# Design review: a nanobody against a tail assembly chaperone

The starting design is a 118-residue nanobody that sits across the helices of a tail assembly chaperone, using its CDR loops and one face of its framework. All structures and binding effects described here are computed, and none has been measured.

Target sequence: MSKIVNITDKLNFEENPALQIGEMQVEVHADAETVLRLMGTFKDKDEADINTVTEMMGLLFDPEAVEQLCAMKKDGKKLSAKSLMVIVQEAMNLVMGEDSPGEQ

Starting nanobody: QVQLVESGGGLVQAGGSLRLSCAASGFDAAYRIVAWFRRAPGKEREFVAAIKWAPGRTFYTDSVKGRFTISRDHAKNTVSLQMNSLRPEDTAVYYCATIDTFSLSWYWGQGTRVTVSA

The predicted pose of the binder on its target:
């Protein structure tokens, strides 16, 4: 019978951040594989275009969350492309960036 | 003004080592992701390694895992890439970069050339 060693307490698991969008709380994937894949979306590009932003959405959010965001309506109107861009920008800030906080 | 300046490139034989350095100014590298990318002749720029703010978190593309180590020196506001067990396919211009998430734009250094001879 093989020995089983529980190493769970020796591991560091990251808790994903989330965005609040209206009443919806959307988990943002901040794990190592997601970061690696996001880096791959910018091969020879200096700035994300719409196609890159769409690819990033699929990496940053669960498929179900993407469906909910695309189906979200206010007064019968869907989120604009500009609003979807803002959502991606905020998610990227949670995953990769932060504004300089200053010294204190 | 965000600026990144690479140094440490050169010619090395396969199996050898090089250490690249990226001097950052206009931002605190301890609080932003800093990445190394490379462009081999005739290829697209590809991700190599990145380091995220404290506590230092590192990311590596599969082809360099176990051979390359990214690190930072907070006092000097520099990020380094230690490259061991170099192979001819590691030949490229290596760029240091950071992303501005407001514009989803990368800021790049000028690049430093690494040539690995067989």
């Amino acid at each position: 019978m093989s020995k089983i060693v529980n190493i769970t307490d020796k591991l560091n698991f990251e808790e994903n951040p989330a965005l609040q969008i209206g009443e919806m709380q959307v988990e943002v994937h901040a794990d190592a594989e997601t970061v690696l894949r996001l880096m791959g979306t910018f091969k020879d590009k200096d700035e994300a275009d719409i196609n890159t932003v769409t690819e990033m959405m699929g990496l940053l959010f669960d498929p179900e969350a993407v469906e909910q965001l695309c189906a979200m309506k206010k007064d019968g109107k869907k989120l604009s492309a500009k609003s979807l861009m803002v959502i991606v920008q905020e998610a990227m800030n949670l995953v990769m960036g932060e504004d300089s906080p200053g010294e204190q | 003004q965000v600026q990144l300046v690479e140094s440490g490139g050169g010619l090395v034989q396969a199996g050898g080592s090089l250490r690249l350095s990226c001097a950052a100014s206009g931002f605190d590298a301890a609080y932003r992701i800093v990445a190394w990318f490379r462009r081999a002749p005739g290829k697209e720029r590809e991700f190599v390694a990145a380091i995220k703010w404290a506590p230092g978190r590192t990311f590596y593309t599969d082809s360099v895992k176990g051979r390359f180590t990214i690190s930072r020196d907070h006092a000097k506001n520099t990020v380094s890439l230690q490259m061991n067990s170099l192979r001819p396919e590691d030949t490229a211009v290596y760029y240091c970069a950071t992303i501005d998430t407001f514009s989803l734009s990368w800021y790049w250094g000028q690049g430093t050339r690494v040539t690995v001879s067989a």

Numbering is sequential along each chain, not by an antibody scheme. Residues belong to the nanobody unless identified as the target's.

In CDR3, L104 rests against target A48, M56, Q89 and M92, while W106 lies on target M39 and F42. Both also hydrogen-bond, backbone to backbone, with a target loop, at A48 and D46 respectively. In CDR2, F59 covers target A32, V35 and L36. Framework F37 and F47 meet target M39, and R39 and E44 form salt bridges with target D44 and K43. CDR1 reaches target E98, in the acidic C-terminal tail.

## CDR3 around position 104

The first mutant combines L104->S, S105->K and W106->F. The original leucine and tryptophan make the contacts just described, and the serine between them lies against target E47. Predicted binding is greatly reduced, and the nanobody cannot be placed reliably. Shrinking two hydrophobic side chains probably removes too much packing, though the substitutions cannot be judged separately.

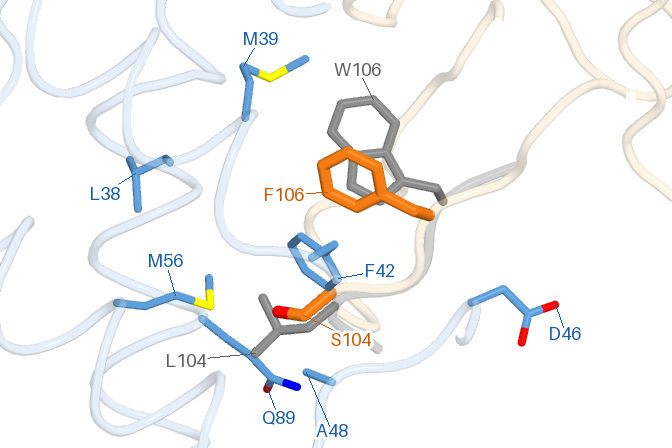
L104->S and W106->F near target M39, F42, A48 and M56, with old side chains in gray, new ones in orange and target residues in blue. Each close-up shows one of several predicted models, with close polar atoms joined by dashes; some don't hold up in repeat predictions, and the text doesn't count them.

R57->K alters a CDR2 salt bridge to target E14, and L104->W enlarges the residue facing target A48, M56, Q89 and M92. This mutant scores far below the starting design, with no dependable binding geometry. Because lysine preserves the charge, the likelier cause is an indole ring that fits poorly in the leucine's space.

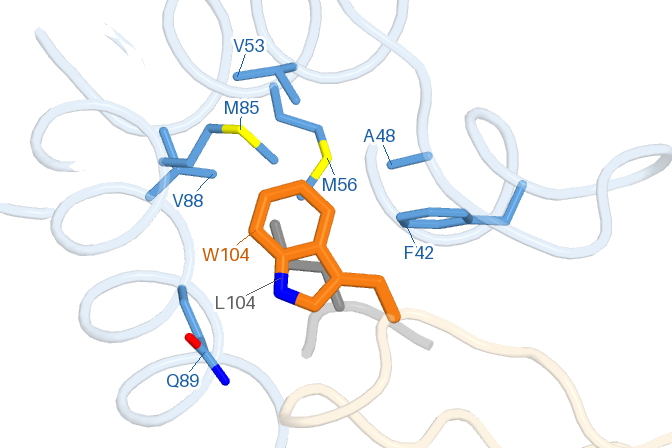
L104->W among target A48, V53, M56, M85, V88 and Q89.

## CDR1, CDR2 and the acidic tail

Y31->R and R32->Y exchange two CDR1 neighbours, of which only Y31 has a steady partner, target E98. Predicted binding is essentially unchanged, so the starting design remains the running best. R31 forms a salt bridge and a backbone hydrogen bond with target E98, Y32 grazes target M96 and G97, and S105 loses its packing on target E47. The added polar contacts may do little more than repay the cost of displacing water.

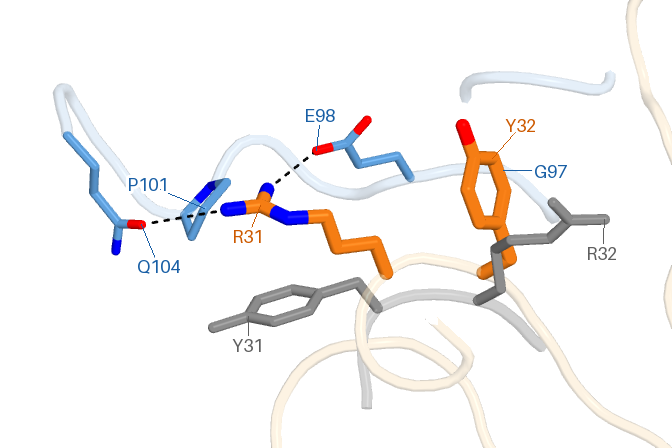
Y31->R and R32->Y beside target G97 and E98.

Y31->F removes the hydroxyl from the ring touching target E98, while A54->K lengthens a CDR2 residue with no regular contact. The mutant is expected to be a stronger binder and becomes the running best. F31 lets go of target E98 and K54 settles against it. K52 gains a salt bridge to target D99 and a hydrogen bond to the backbone of target G97, and P55 also meets target D99. A more positive CDR2 plausibly attracts the acidic tail, although either substitution could contribute.

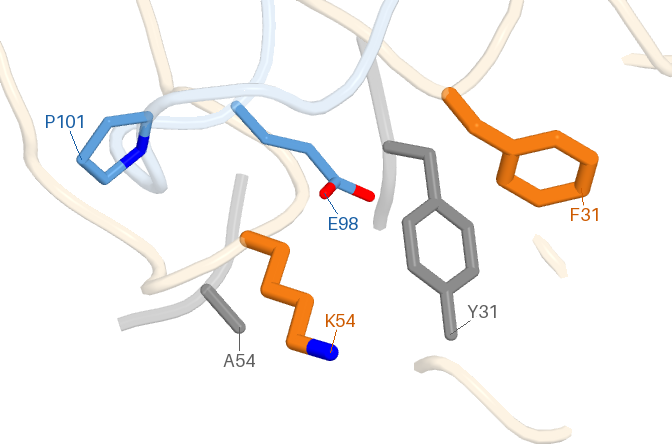
Y31->F and A54->K with target E98 and P101.

## The helical surfaces under CDR3 and CDR2

S103->E, L104->D and S105->T replace the leucine beside target M56 and M92 and both flanking serines, which lie near target E47. The mutant scores far below the running best, and its placement is uncertain. Aspartate probably pays heavily for entering a nonpolar site, and the added negative charge may be repelled by target D46 and E47.

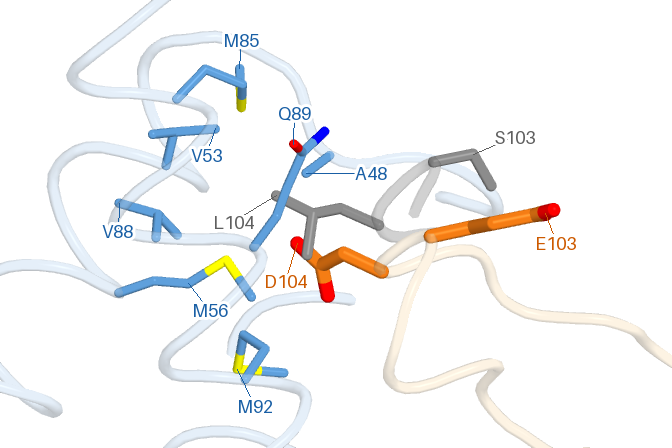
L104->D and S103->E laid onto the earlier design's pose, near target A48, M56, Q89 and M92.

In CDR2, R57->I removes the partner of target E14, and F59->D replaces the ring lying on target A32 and V35. Predicted binding is sharply reduced, and no trustworthy pose emerges. Both the lost salt bridge and a carboxylate facing a hydrophobic helix are plausible causes.

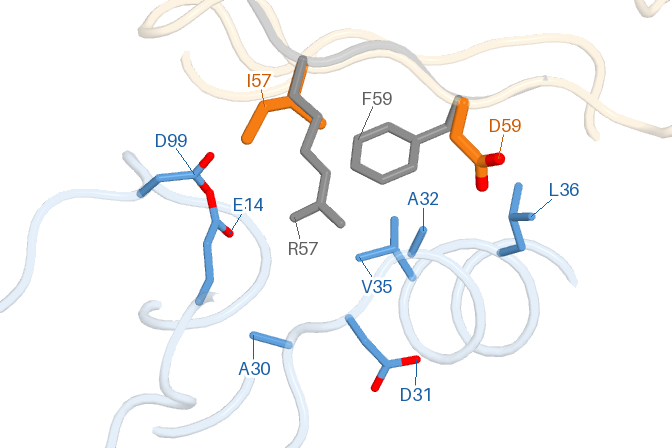
R57->I and F59->D laid onto the earlier design's pose, near target E14, A32, V35 and L36.

F59->A trims the same ring to a methyl group, and S103->K changes a serine that only brushes target E47. The pair is expected to hurt considerably. A59 reaches target A32 but not V35, and K103 finds no steady partner. Packing is also lost between P55 and target D99 and between W108 and target D46. Alanine seems too small to cover this helix face.

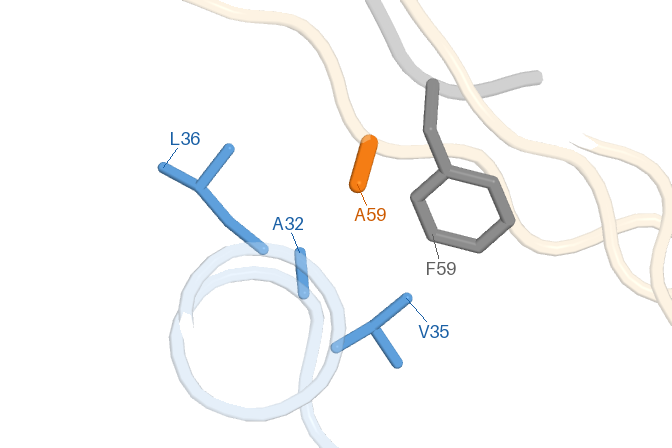
F59->A opposite target A32, V35 and L36.

## CDR2 between the methionines and the tail

A50->M extends a residue just within reach of target M39, and P55->L replaces a proline resting on target D99. Predicted binding is improved, and both substitutions are carried forward. M50 contacts target M96, while L55 lies against target E98 and hydrogen-bonds to it through the backbone. Among other shifts, R32 gains a hydrogen bond to target N93 and I99 loses contact with target M96. Methionine may fill spare hydrophobic space, and removing proline may let the loop follow the tail more closely.

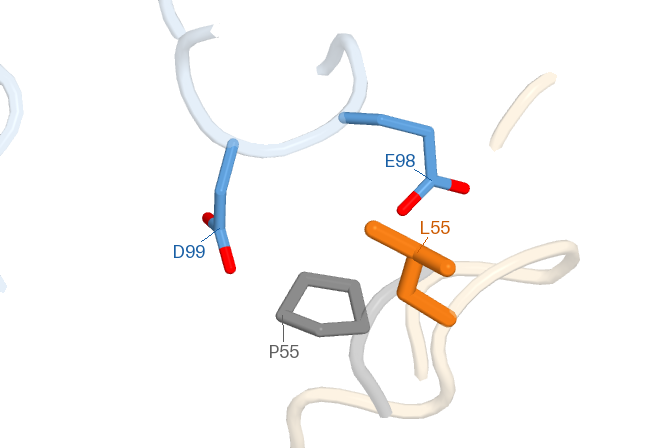
P55->L alongside target E98 and D99.

## The sites around positions 104 and 59

R57->Y, L104->T and S105->E come together. In the running best, R57 pairs with target D99, L104 retains its original contacts, and S105 touches target E47. The mutant is expected to be a much weaker binder and has no well-defined pose. Threonine probably underfills the leucine's site, while losing arginine and adding glutamate both work against an acidic surface.

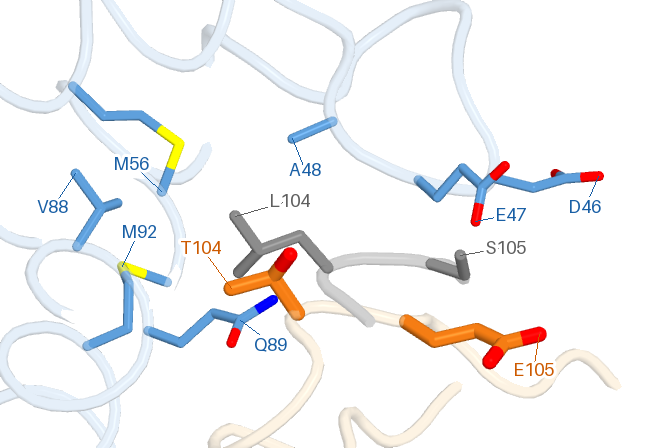
L104->T and S105->E near target D46, E47, A48, M56 and M92.

L104->R and S105->K put positive charges in place of the leucine on target A48, M56, Q89 and M92 and the serine on target E47. The result scores far below the running best. R104 trades all those contacts, including the backbone bond, for one with target M85. K105 only skims target D46 and E47, and T101 loses its packing on target M92 and N93. A long, charged side chain at 104 appears to unseat this part of CDR3.

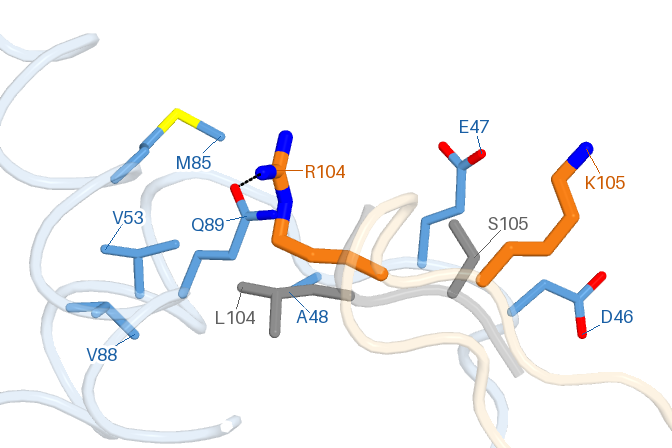
L104->R and S105->K with target D46, E47, A48 and M85.

F59->D is now paired with S103->R, changing the ring on target A32 and V35 and a serine lightly touching target E47 and Q89. Predicted binding is greatly reduced. D59 makes no lasting contact, and R103 hardly reaches target E47. Further away, R32 and T101 lose their hydrogen bonds to target N93, suggesting that the ring helps seat the whole nanobody.

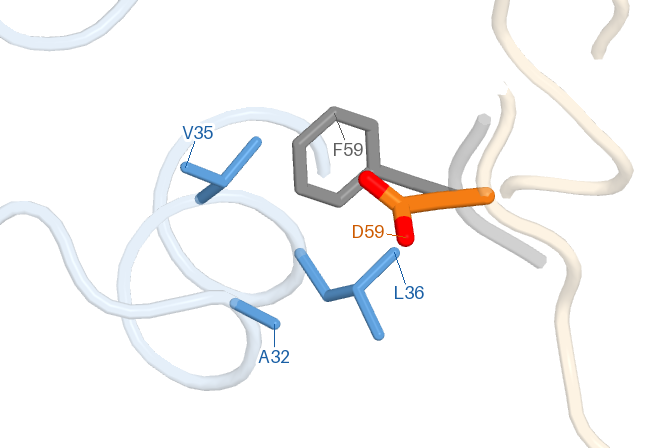
F59->D facing target A32, V35 and L36.

L55->V shortens the residue on target E98, and F59->K puts a flexible, charged chain in place of the ring on target A32 and V35. This mutant also scores far below the running best. V55 retains only glancing contact with the tail, and M50 shifts from target M96 to M39. K59 still touches both of the ring's partners, so any harm it does probably lies in the quality of that packing.

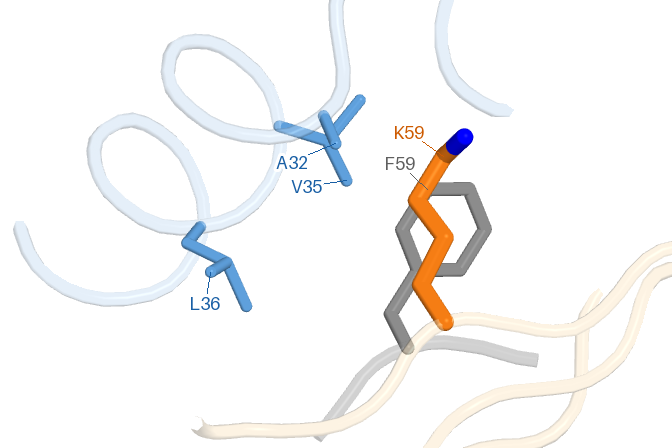
F59->K against target A32, V35 and L36.

F102->T changes a residue whose backbone hydrogen-bonds to target Q89, and L104->N replaces the leucine beside target M56 and M92 with a polar residue of similar shape. Predicted binding is reduced, though less severely than in the preceding mutants at 104. The backbone bonds to target Q89 and A48 survive, but the leucine's packing disappears. Its shape may be enough to keep the loop in place, with hydrophobic contact supplying a further benefit.

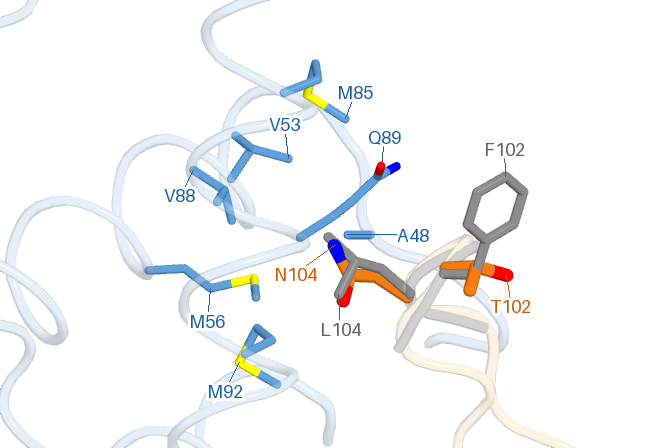
L104->N and F102->T near target A48, M56, Q89 and M92.

## CDR3 along the charged loop and adjoining helices

R32->K, F102->G and W106->M are made together. R32 hydrogen-bonds to target N93, F102 bonds through its backbone to target Q89, and W106 covers target M39 and F42. The mutant scores above the running best and replaces it. K32 keeps its hydrogen bond and adds packing on target M96 and G97. G102 keeps its bond too, which needs no side chain. M106 touches target F42 and D46 and preserves the backbone pairing with the latter, while F37 picks up target M39 and R45 engages target K43. Smaller side chains may let the framework settle closer, but no one substitution can be credited.

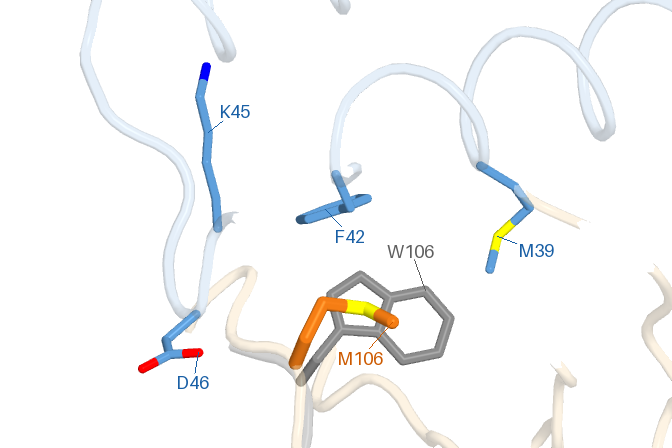
W106->M beside target M39, F42, K45 and D46.

K54->R, F59->V and L104->Y alter, respectively, the contact with target E98, the cover over target A32 and V35, and the packing around target M56 and M92. The mutant is expected to be a far weaker binder, and its orientation cannot be established. Valine may be too small for one site and tyrosine too bulky for the other, whereas arginine at least conserves charge.

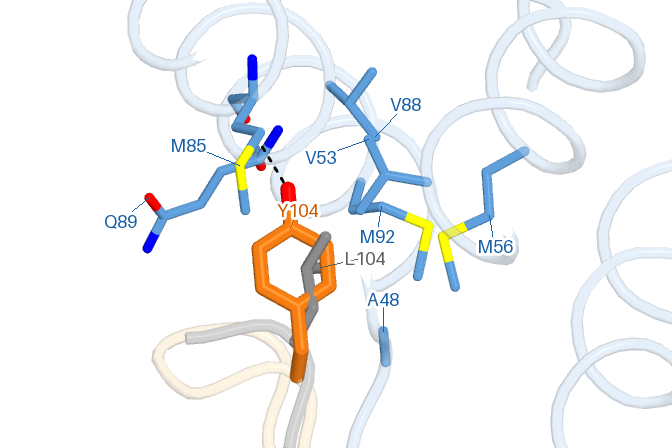
L104->Y among target A48, V53, M56, V88 and M92.

I99->L reshapes a side chain on target F42, and S105->R replaces a serine now only loosely touching target D46 and E47. The pair is expected to help and joins the running best. L99 stays on target F42, while R105 lies along both acidic residues and forms a salt bridge with target E47. R45 gains contact with target D44, although L104 loses target M56 and M106 no longer packs against target D46. Charge pairing is the likeliest explanation, but the leucine may contribute.

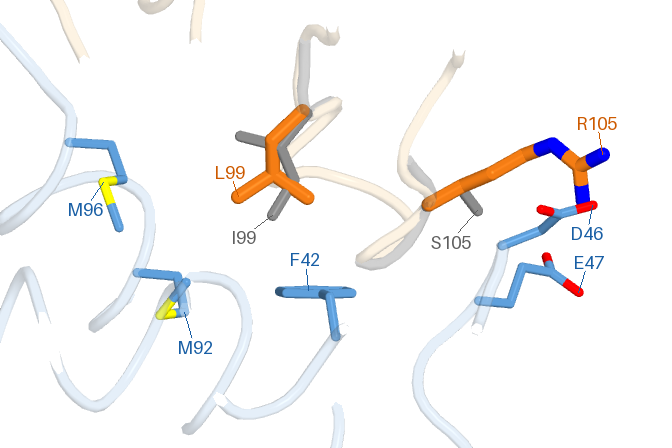
I99->L and S105->R with target F42, D46 and E47.

## The tail and the helix leading into it

L55->D changes the residue lying on target E98, and G102->Q adds a side chain where the backbone bonds to target Q89. Predicted binding is reduced. Q102 preserves that bond, but D55 loses both its packing and its backbone bond to the tail. Repulsion from target E98 and D99 is a reasonable inference.

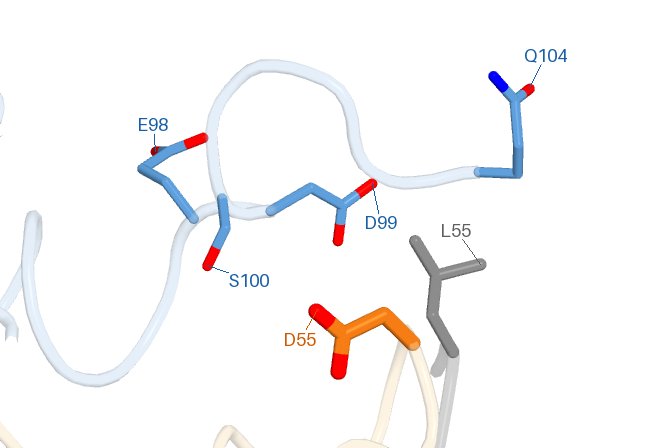
L55->D near target E98, D99 and S100.

R57->L, T101->I and S103->G are combined. R57 has no steady partner at this stage, and S103 just grazes target Q89. T101 sits against target M92, N93 and M96 and hydrogen-bonds to the asparagine. The mutant scores below the running best. I101 extends its packing to target Q89 but cannot make the hydrogen bond, and K32 loses target M96 and G97. L57 and G103 gain nothing. The missing hydroxyl may outweigh the extra packing, though glycine could also loosen the loop.

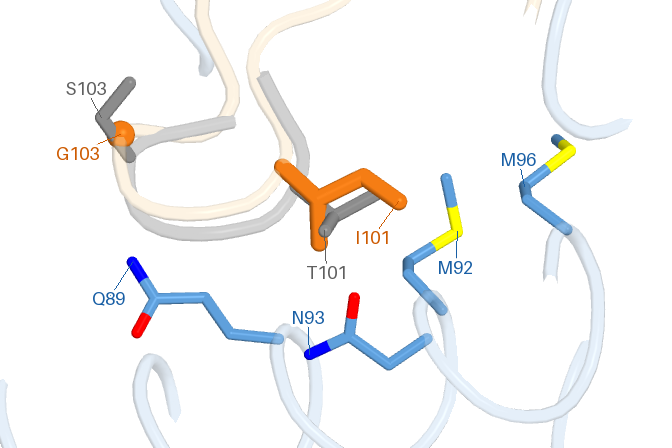
T101->I and S103->G along target Q89, M92, N93 and M96.

## The whole interface

The best design overall carries Y31->F, R32->K, A50->M, A54->K, P55->L, I99->L, F102->G, S105->R and W106->M. It is expected to be a much stronger binder than the starting design, and its interface is predicted with confidence.

Final nanobody: QVQLVESGGGLVQAGGSLRLSCAASGFDAAFKIVAWFRRAPGKEREFVAMIKWKLGRTFYTDSVKGRFTISRDHAKNTVSLQMNSLRPEDTAVYYCATLDTGSLRMYWGQGTRVTVSA

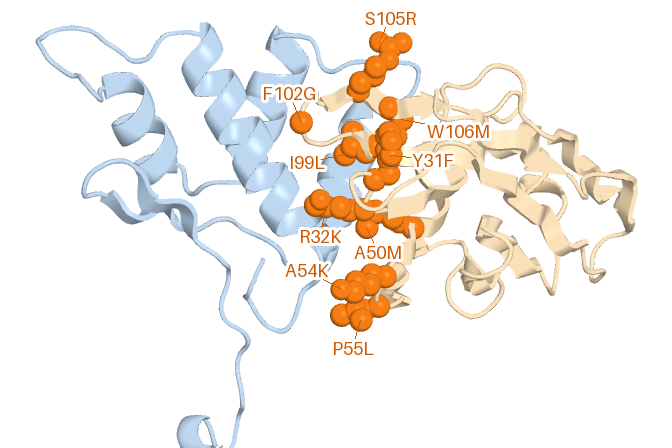
The final complex, with the target in pale blue, the nanobody in pale orange and side chains that differ from the start as orange spheres.

The predictions favor two hydrophobic anchors: leucine at 104, against target A48, Q89 and M92, and phenylalanine at 59, over target A32 and V35. Every mutant that changes either scores lower, usually far lower, although each also carries other substitutions. Between the anchors, nonpolar side chains at 33, 37, 47, 50, 99 and 106 cover target M39, F42 and M96. Neither 102 nor 106 needs an aromatic ring.

Around this core, the predictions favor positive side chains that can reach acidic partners: R39, R45 and R105 at the target's D44 to E47 loop, and K52 and K54 at its tail. They also favor keeping the backbone hydrogen bonds at 55, 102, 104 and 106, and a small hydroxyl-bearing residue at 101 for target N93.

The changes to avoid, on these predictions, are polar, charged or bulky aromatic residues at 104, small or charged residues at 59, and acidic residues facing the target's acidic loop or tail. Added positive charge does not rescue any mutant that gives up an anchor.